The target is an Immunity protein 30 domain-containing protein from Myroides, or possibly one domain of it. The site is a mostly helical surface where many glutamates lie among hydrophobic and basic side chains.

Target sequence: MKTTEDLALQLFTTRLMTSEEEVEQFEEALALLYQQEKIEHLPLFLSVLDDRTEQEEVMYGVLHAIESYASTLGFSKYIELILAAMDSFQEQAEEWKELIFLRMINSEACFDDLLRLVSQQHKEELKEELRLIFLRIIQRNEAKFGSSCRLLLSALDHSN

Starting minibinder, 84 residues: MDFLDEEFIEFDRAIHRLVYLIKRRGDEEVAREFRELLELREEEGLSPEILERIEEVAENYRRRNMSDEEIENFYERLERFRRR

Computed backbone of the complex, before any changes:
Amino acid sequence: MKTTEDLALQLFTTRLMTSEEEVEQFEEALALLYQQEKIEHLPLFLSVLDDRTEQEEVMYGVLHAIESYASTLGFSKYIELILAAMDSFQEQAEEWKELIFLRMINSEACFDDLLRLVSQQHKEELKEELRLIFLRIIQRNEAKFGSSCRLLLSALDHSN
Amino acid sequence: MDFLDEEFIEFDRAIHRLVYLIKRRGDEEVAREFRELLELREEEGLSPEILERIEEVAENYRRRNMSDEEIENFYERLERFRRR
């Protein structure tokens, strides 16, 4: 029986999925970790995201595991945990990180919670990281995201 | 549209599993068509038109590959998503 530590290592070391064996090992570890339904696995899942993966479609399974916490915990707690775990993302996970926030912005039920929690951020490094993310989202589609992201940027400017 | 709704997340999981299957079978053109629709969905939202296009691509693929669990799972999750 593999431990949580063994599964986490298996998931992380196979995340580039350069072979069928790595995909099978990745999917096995993901399924076993996901079915445990533990909140403390959220930072672990964040740390596994990698823009370099050869199997983007399989990596989406990690995104889905992360986003499932929104329904079990509610939007406010989900967003709070993501913001508290921003350091868990690898340097090479910027596209996945942006997508996580993009899907929050695209969720009408979630947006007010996102705006409030962003306005409460105090750490300048985190605030600057969020600013860059929101600016990139505007660049994807200003007509759709410009208004929402400018509210978020304003909230960052006025947070203490 | 709510990208963080539980039924949407499960439908999106089913879509990506189907796209991976298509890619594994070497149908690169179909997989690329799916990926383009999914990117459009992220940027514009899941409109009835985009959803209909996604279903059309899946149906055309199913006609060639009828006995696959991932295709059937795709339709099960699509139906649940539409009913919500």

All structures and outcomes here are computed, and none is confirmed by experiment. Each design is made from, and compared with, the best design so far. Residues belong to the binder unless assigned to the target.

## Design 1

Hypothetically, would p.Leu4Phe, p.Lys23Arg and p.Arg82Glu make binding worse or better?

Better, as predicted. In the N-terminal loop, Phe4 keeps leucine's contacts, including target Phe75 and Met104, and adds target Ala70, Tyr78 and Arg103, plausibly filling the pocket more fully. Arg23 in helix 1 adds a hydrogen bond to the target's Glu54 backbone, while Glu82 only grazes the target. No single mutation can take the credit, and all three carry forward.

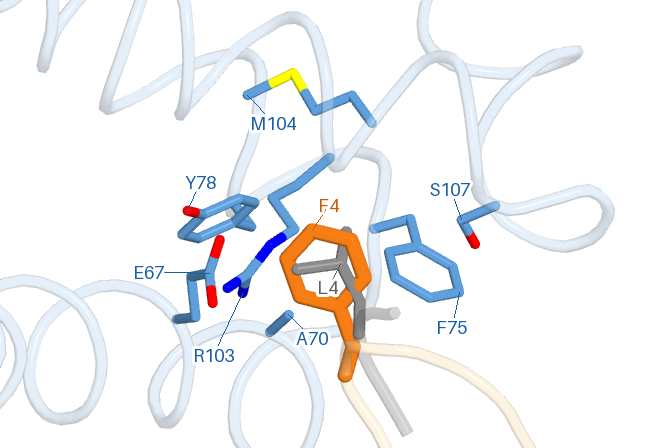
p.Leu4Phe, with the old side chain gray, the new one orange, and target residues including Phe75, Tyr78 and Met104 blue. Each close-up shows one of several predicted models, with close polar atoms joined by dashes; a bond that most other predictions lack is treated as absent in the text.

## Design 2

Is predicted binding gained or reduced with p.Glu43Asn?

Gained. Glu43 in helix 2 only skims the target, whereas Asn43 rests against and hydrogen-bonds to target Arg140 and makes a backbone hydrogen bond with target Asn141. The shorter, neutral amide seems to fit better, and this becomes the best design so far.

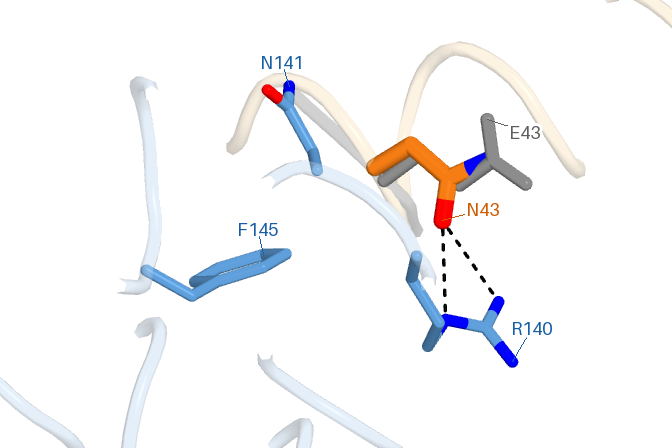
p.Glu43Asn with target Arg140, Asn141 and Phe145.

## Design 3

Do p.Asp12Phe, p.Arg17Lys and p.Phe81Pro weaken predicted binding?

Yes. Phe12 loses aspartate's hydrogen bond to target His64 and salt bridge to target Arg103, and Lys17 loses the bridge to target Glu27. In helix 4, Pro81 gives up packing against target Leu30 and Ala31. Any of these losses could contribute.

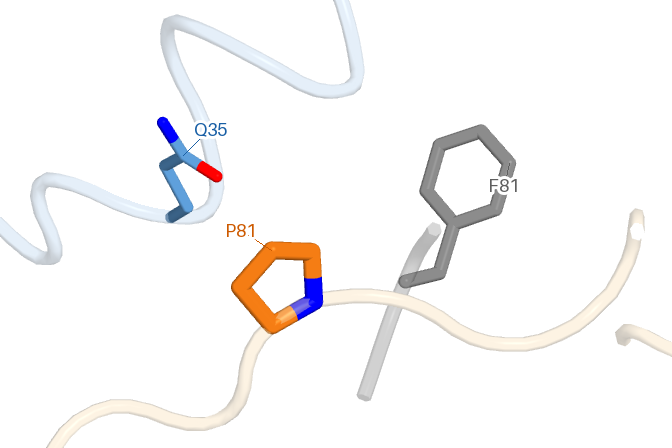
p.Phe81Pro with target Gln35, the old binder overlaid on the new pose.

## Design 4

Would p.Asp2Glu, p.Arg23Phe and p.Arg24Lys make modelled binding worse or better?

Neither. Glu2 loses the hydrogen bond to target Ser107 and Phe23 drops arginine's polar contacts, while Lys24 preserves the salt bridge to target Glu20. The lost bonds may be dispensable, or offset by a new one from His16 to target Glu57.

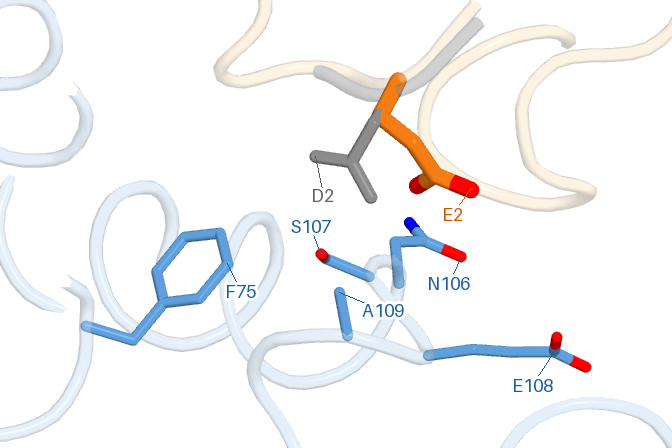
p.Asp2Glu with target Asn106, Ser107 and Glu108.

## Design 5

Is computed binding gained or reduced with p.His16Arg?

Neither; it is about unchanged. Arg16 in helix 1 adds a hydrogen bond to target Tyr60 and contact with target His64. However, its positive charge approaches target Arg103, which loses its salt bridge to the binder's Asp12, so gains and costs may cancel.

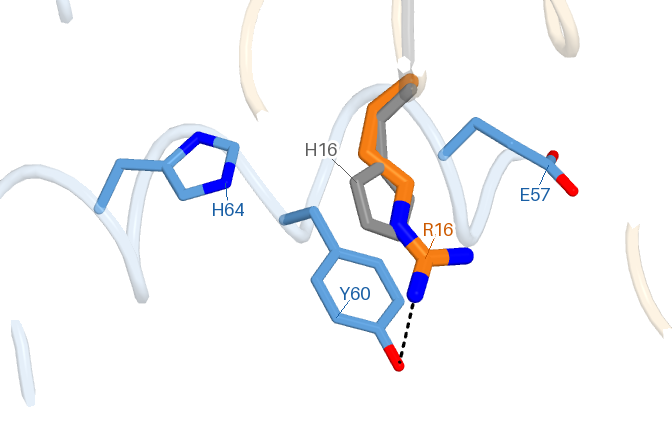
p.His16Arg with target Glu57, Tyr60 and His64.

## Design 6

Do p.Asp2Asn, p.Ile9Ser and p.Glu42Phe make a weaker predicted binder?

Yes, far weaker. Beforehand, Asp2 bonds to target Ser107, Ile9 lies against target His64, Glu67 and Ser68, and Glu42 pairs with target Arg103. Removing that bulk and charge may be responsible, but the new pose is too uncertain to interpret.

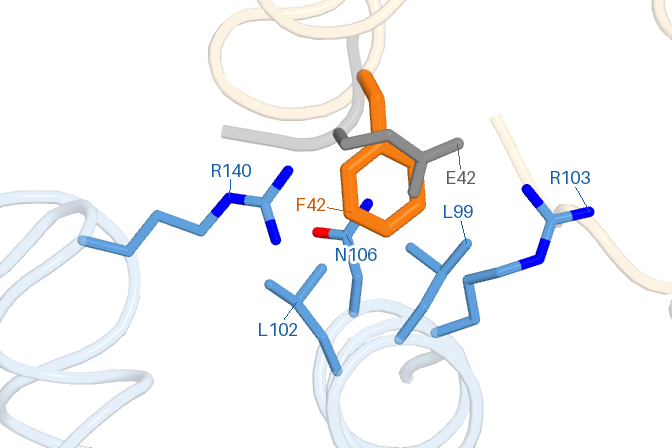
p.Glu42Phe with target Leu99, Arg103 and Asn106.

## Design 7

Hypothetically, would p.Arg23Lys make binding worse or better?

Neither, by prediction. Restoring lysine loses the bond to the target's Glu54 backbone but keeps the hydrogen bond to target Gln55 and salt bridge to target Glu57. This suggests that Arg23 contributes little to the gain in design 1.

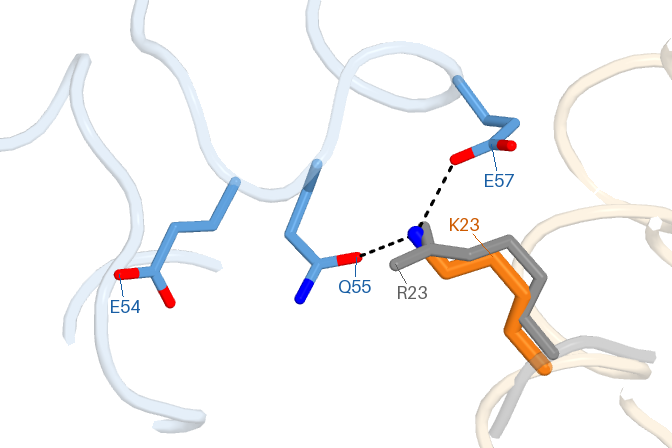
p.Arg23Lys with target Glu54, Gln55 and Glu57.

## Design 8

Is predicted binding gained or reduced with p.Arg77Gln?

Neither. Arg77 in helix 4 forms salt bridges with target Glu24 and Glu27, while neutral Gln77 finds no lasting partner. These bridges apparently add little, perhaps because water competes for the charged groups.

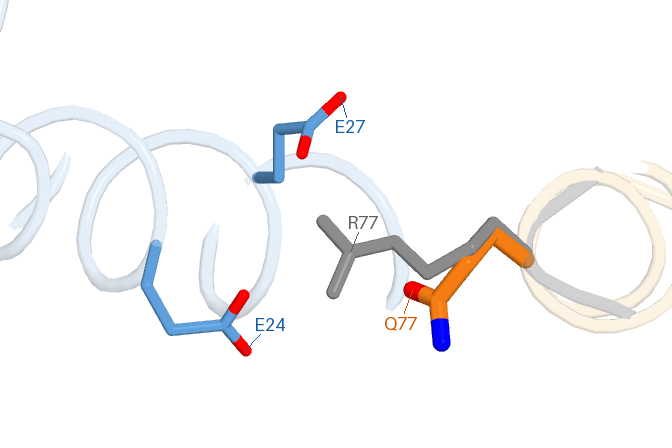
p.Arg77Gln with target Glu24 and Glu27.

## Design 9

Do p.Ile9Tyr, p.Asn43Trp and p.Arg83His weaken modelled binding?

Yes. Trp43 spreads across target Leu102, Ile137 and Phe145 but sacrifices the hydrogen bond to target Arg140. Tyr9 loses contact with target Glu67 and Ser68, and His83 loses hydrogen bonds to target Tyr34 and Ser68. The extra hydrophobic packing seems insufficient to compensate.

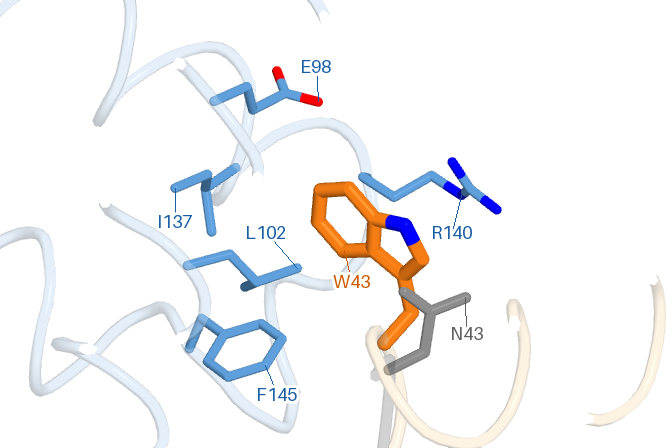
p.Asn43Trp with target Leu102, Ile137, Arg140 and Phe145.

## Design 10

Would p.Asp12Glu be expected to make binding worse or better?

Far worse. Glu12 keeps aspartate's interactions with target His64 and Arg103, yet Phe4 loses contact with target Arg103, and Ile9 with target Glu67 and Ser68. The extra methylene may push helix 1 out of position, disturbing nearby packing even though the charge is conserved.

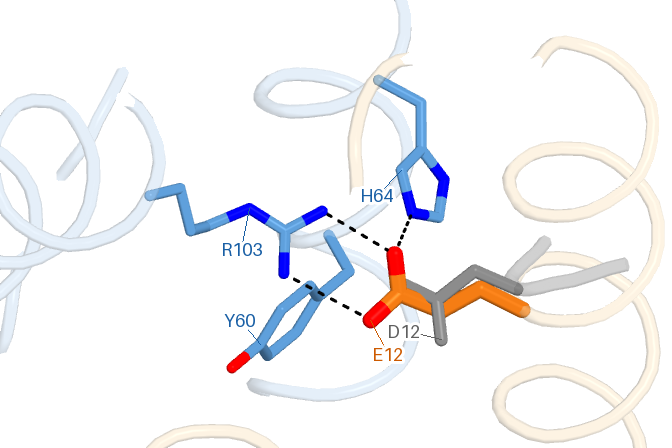
p.Asp12Glu with target Tyr60, His64 and Arg103.

## Design 11

Is computed binding gained or reduced with p.Arg84Lys?

Neither. The terminal Arg84 only brushes target Glu37, and Lys84 makes no persistent contact, so there is probably little to lose.

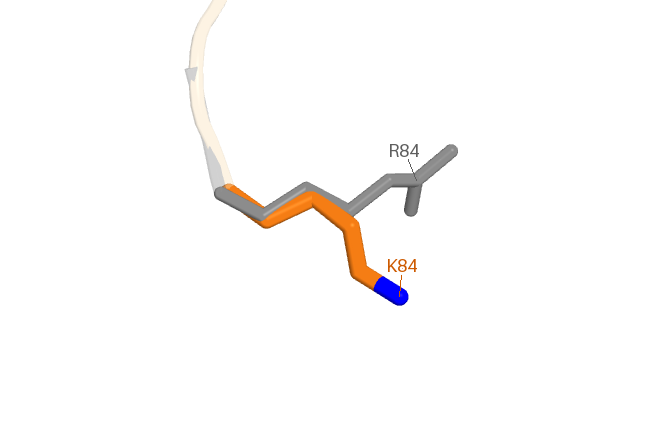
p.Arg84Lys, with no target residue near enough to draw.

## Design 12

Do p.Phe4Gln, p.Phe8Met and p.Arg83Tyr weaken predicted binding?

Yes, greatly. Polar Gln4 loses much of the pocket, including target Tyr78, Met104 and Cys110, while Phe3 shifts onto target Ala70 and Phe75. Tyr83 trades arginine's hydrogen bonds for contact with target Leu30 and Gly61. Position 8 hardly engages either way, making the other two likelier causes.

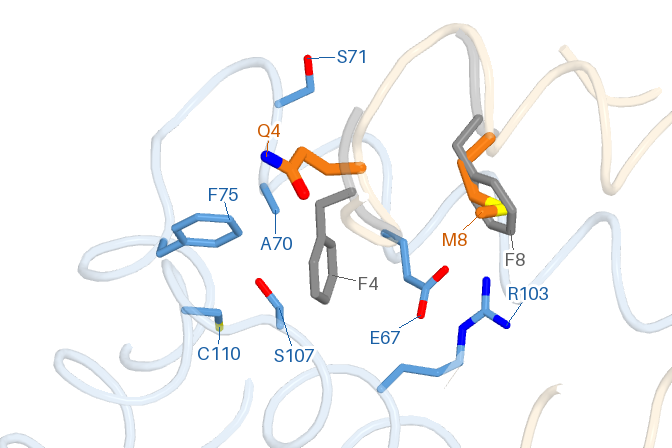
p.Phe4Gln and p.Phe8Met with target Ala70, Phe75, Arg103 and Cys110.

## Design 13

Would p.His16Phe, p.Tyr20Ser and p.Glu82Ile make modelled binding worse or better?

Far worse. Tyr20 in helix 1 covers target Val23, Gln55 and Val58, which little Ser20 fails to do. Phe16 retains histidine's packing, and Ile82 has no stable contact. Losing the tyrosine ring is a plausible cause, though it is not tested alone.

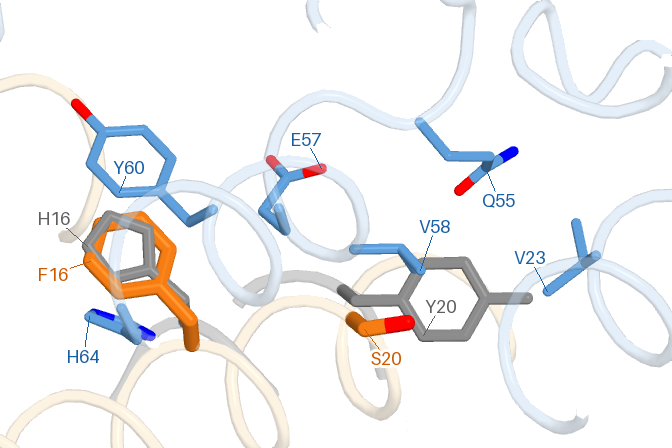
p.His16Phe and p.Tyr20Ser with target Val23, Val58 and Tyr60.

## Design 14

Is predicted binding gained or reduced with p.Arg13Met, p.Arg35His and p.Glu82His?

Neither. His35 in helix 2 loses the salt bridges to target Glu56 and Glu57. Met13 settles against target Tyr34 and His64, and His82 gains a backbone hydrogen bond with target Gln35, possibly balancing the loss.

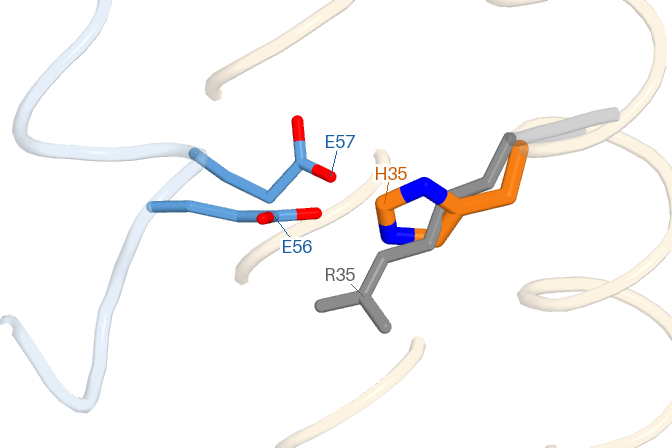
p.Arg35His with target Glu56 and Glu57.

## Design 15

Do p.Glu44Pro, p.Glu82Tyr and p.Arg83Ile weaken computed binding?

Yes, greatly. In the C-terminal loop, Ile83 cannot reproduce arginine's hydrogen bonds to target Tyr34 and Ser68, and Tyr82 makes only glancing contact. Proline at 44 may also distort helix 2, since neighbouring Asn43 loses its hydrogen bond to target Arg140.

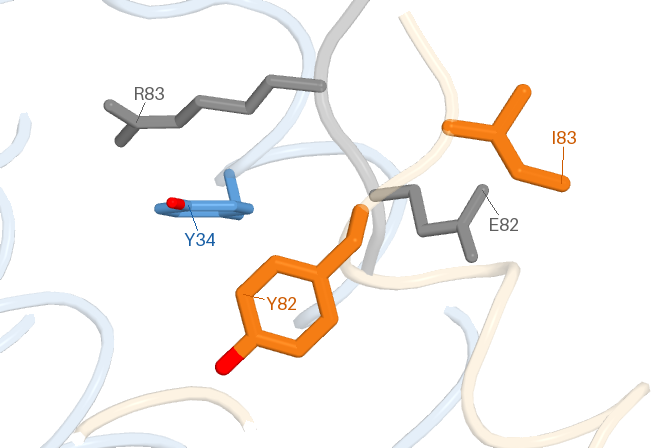
p.Arg83Ile and p.Glu82Tyr with target Tyr34, the old binder overlaid on the new pose.

## Design 16

Hypothetically, would p.Arg13Asn, p.His16Phe and p.Glu42Ile make binding worse or better?

Far worse, by prediction. Ile42 in helix 2 touches target Leu99 and Leu102 but forfeits the salt bridge to target Arg103 and backbone hydrogen bond with target Asn106. Asn13 meets target His64 and Phe16 keeps histidine's partners, so suspicion falls mainly on the missing glutamate.

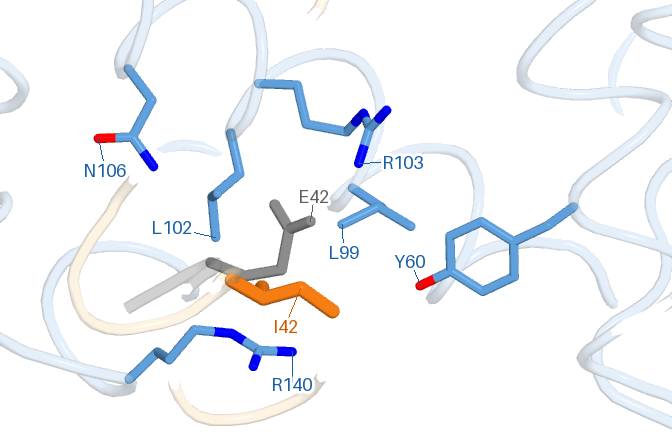
p.Glu42Ile with target Leu99, Leu102, Arg103 and Asn106.

## Design 17

Is modelled binding gained or reduced with p.Arg35Phe?

Neither. Phe35 abandons the salt bridges to target Glu56 and Glu57, and Arg23 loses its hydrogen bonds too. As in design 14, this acidic patch appears to tolerate losing a charged partner.

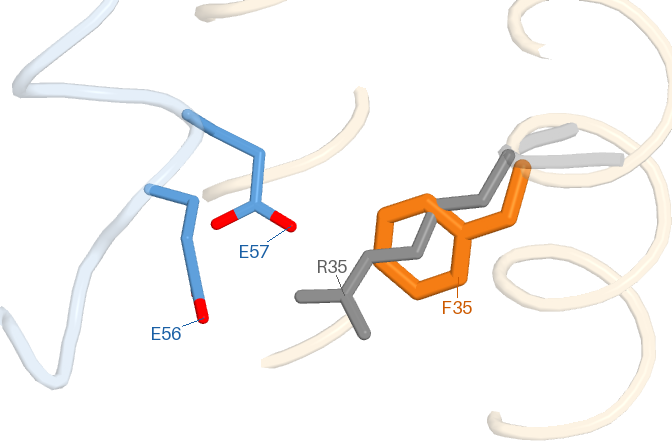
p.Arg35Phe with target Glu56 and Glu57.

## Design 18

Do p.Arg13Glu, p.Arg17Glu and p.Val19Asn make a weaker predicted binder?

Yes, far weaker. Beforehand, Arg13 hardly engages, Arg17 pairs with target Glu27, and Val19 leans on target Glu57. New negative charges on helix 1 may repel the acidic surface, but no reliable pose emerges to show this.

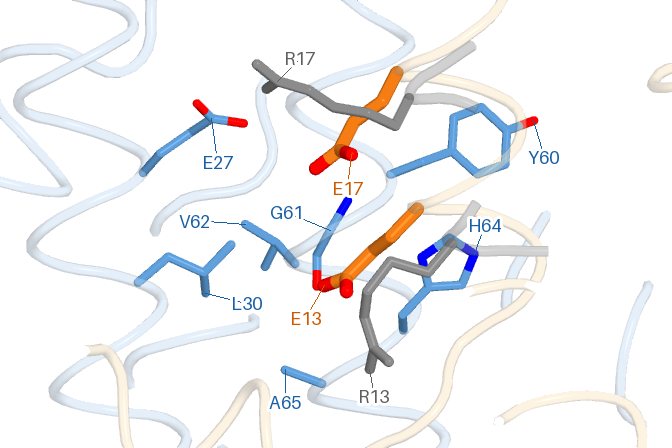
p.Arg13Glu and p.Arg17Glu with target Glu27, Leu30 and His64, the variant overlaid on the earlier pose.

## What the target wants

The overall best is design 2, carrying p.Leu4Phe, p.Lys23Arg, p.Glu43Asn and p.Arg82Glu. It has a confidently modelled interface and is predicted to bind far better than the start.

Final sequence: MDFFDEEFIEFDRAIHRLVYLIRRRGDEEVAREFRELLELRENEGLSPEILERIEEVAENYRRRNMSDEEIENFYERLERFERR

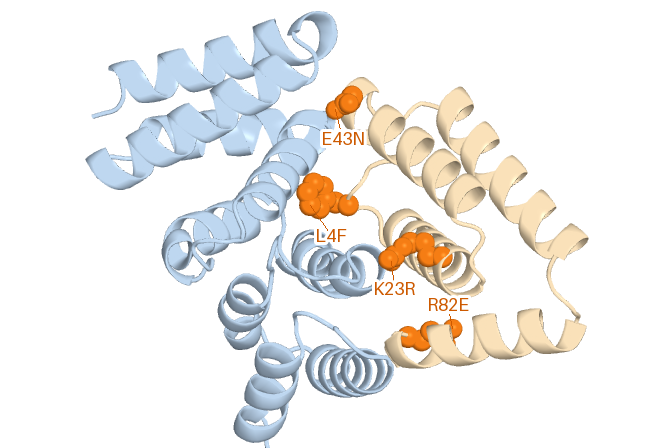
The final complex, with the target pale blue, the binder pale orange and the mutated side chains as orange spheres.

The clearest predictions, from single mutations, favor a short acid, aspartate, at position 12 beside target His64 and Arg103, and asparagine at 43 beside target Arg140. Combined mutations suggest phenylalanine at 4 in the pocket around target Phe75, isoleucine at 9 against target Glu67, tyrosine at 20 over target Val23 and Val58, glutamate at 42 facing target Arg103, and arginine at 83 bonding to target Tyr34 and Ser68.

Positions 23, 35, 77 and 84 look tolerant of change. The predictions argue against lengthening Asp12 and, less directly, against polar replacements at 4, 9 and 20, hydrophobic replacements at 42 and 83, prolines in the contacting helices, and acids at 13 and 17.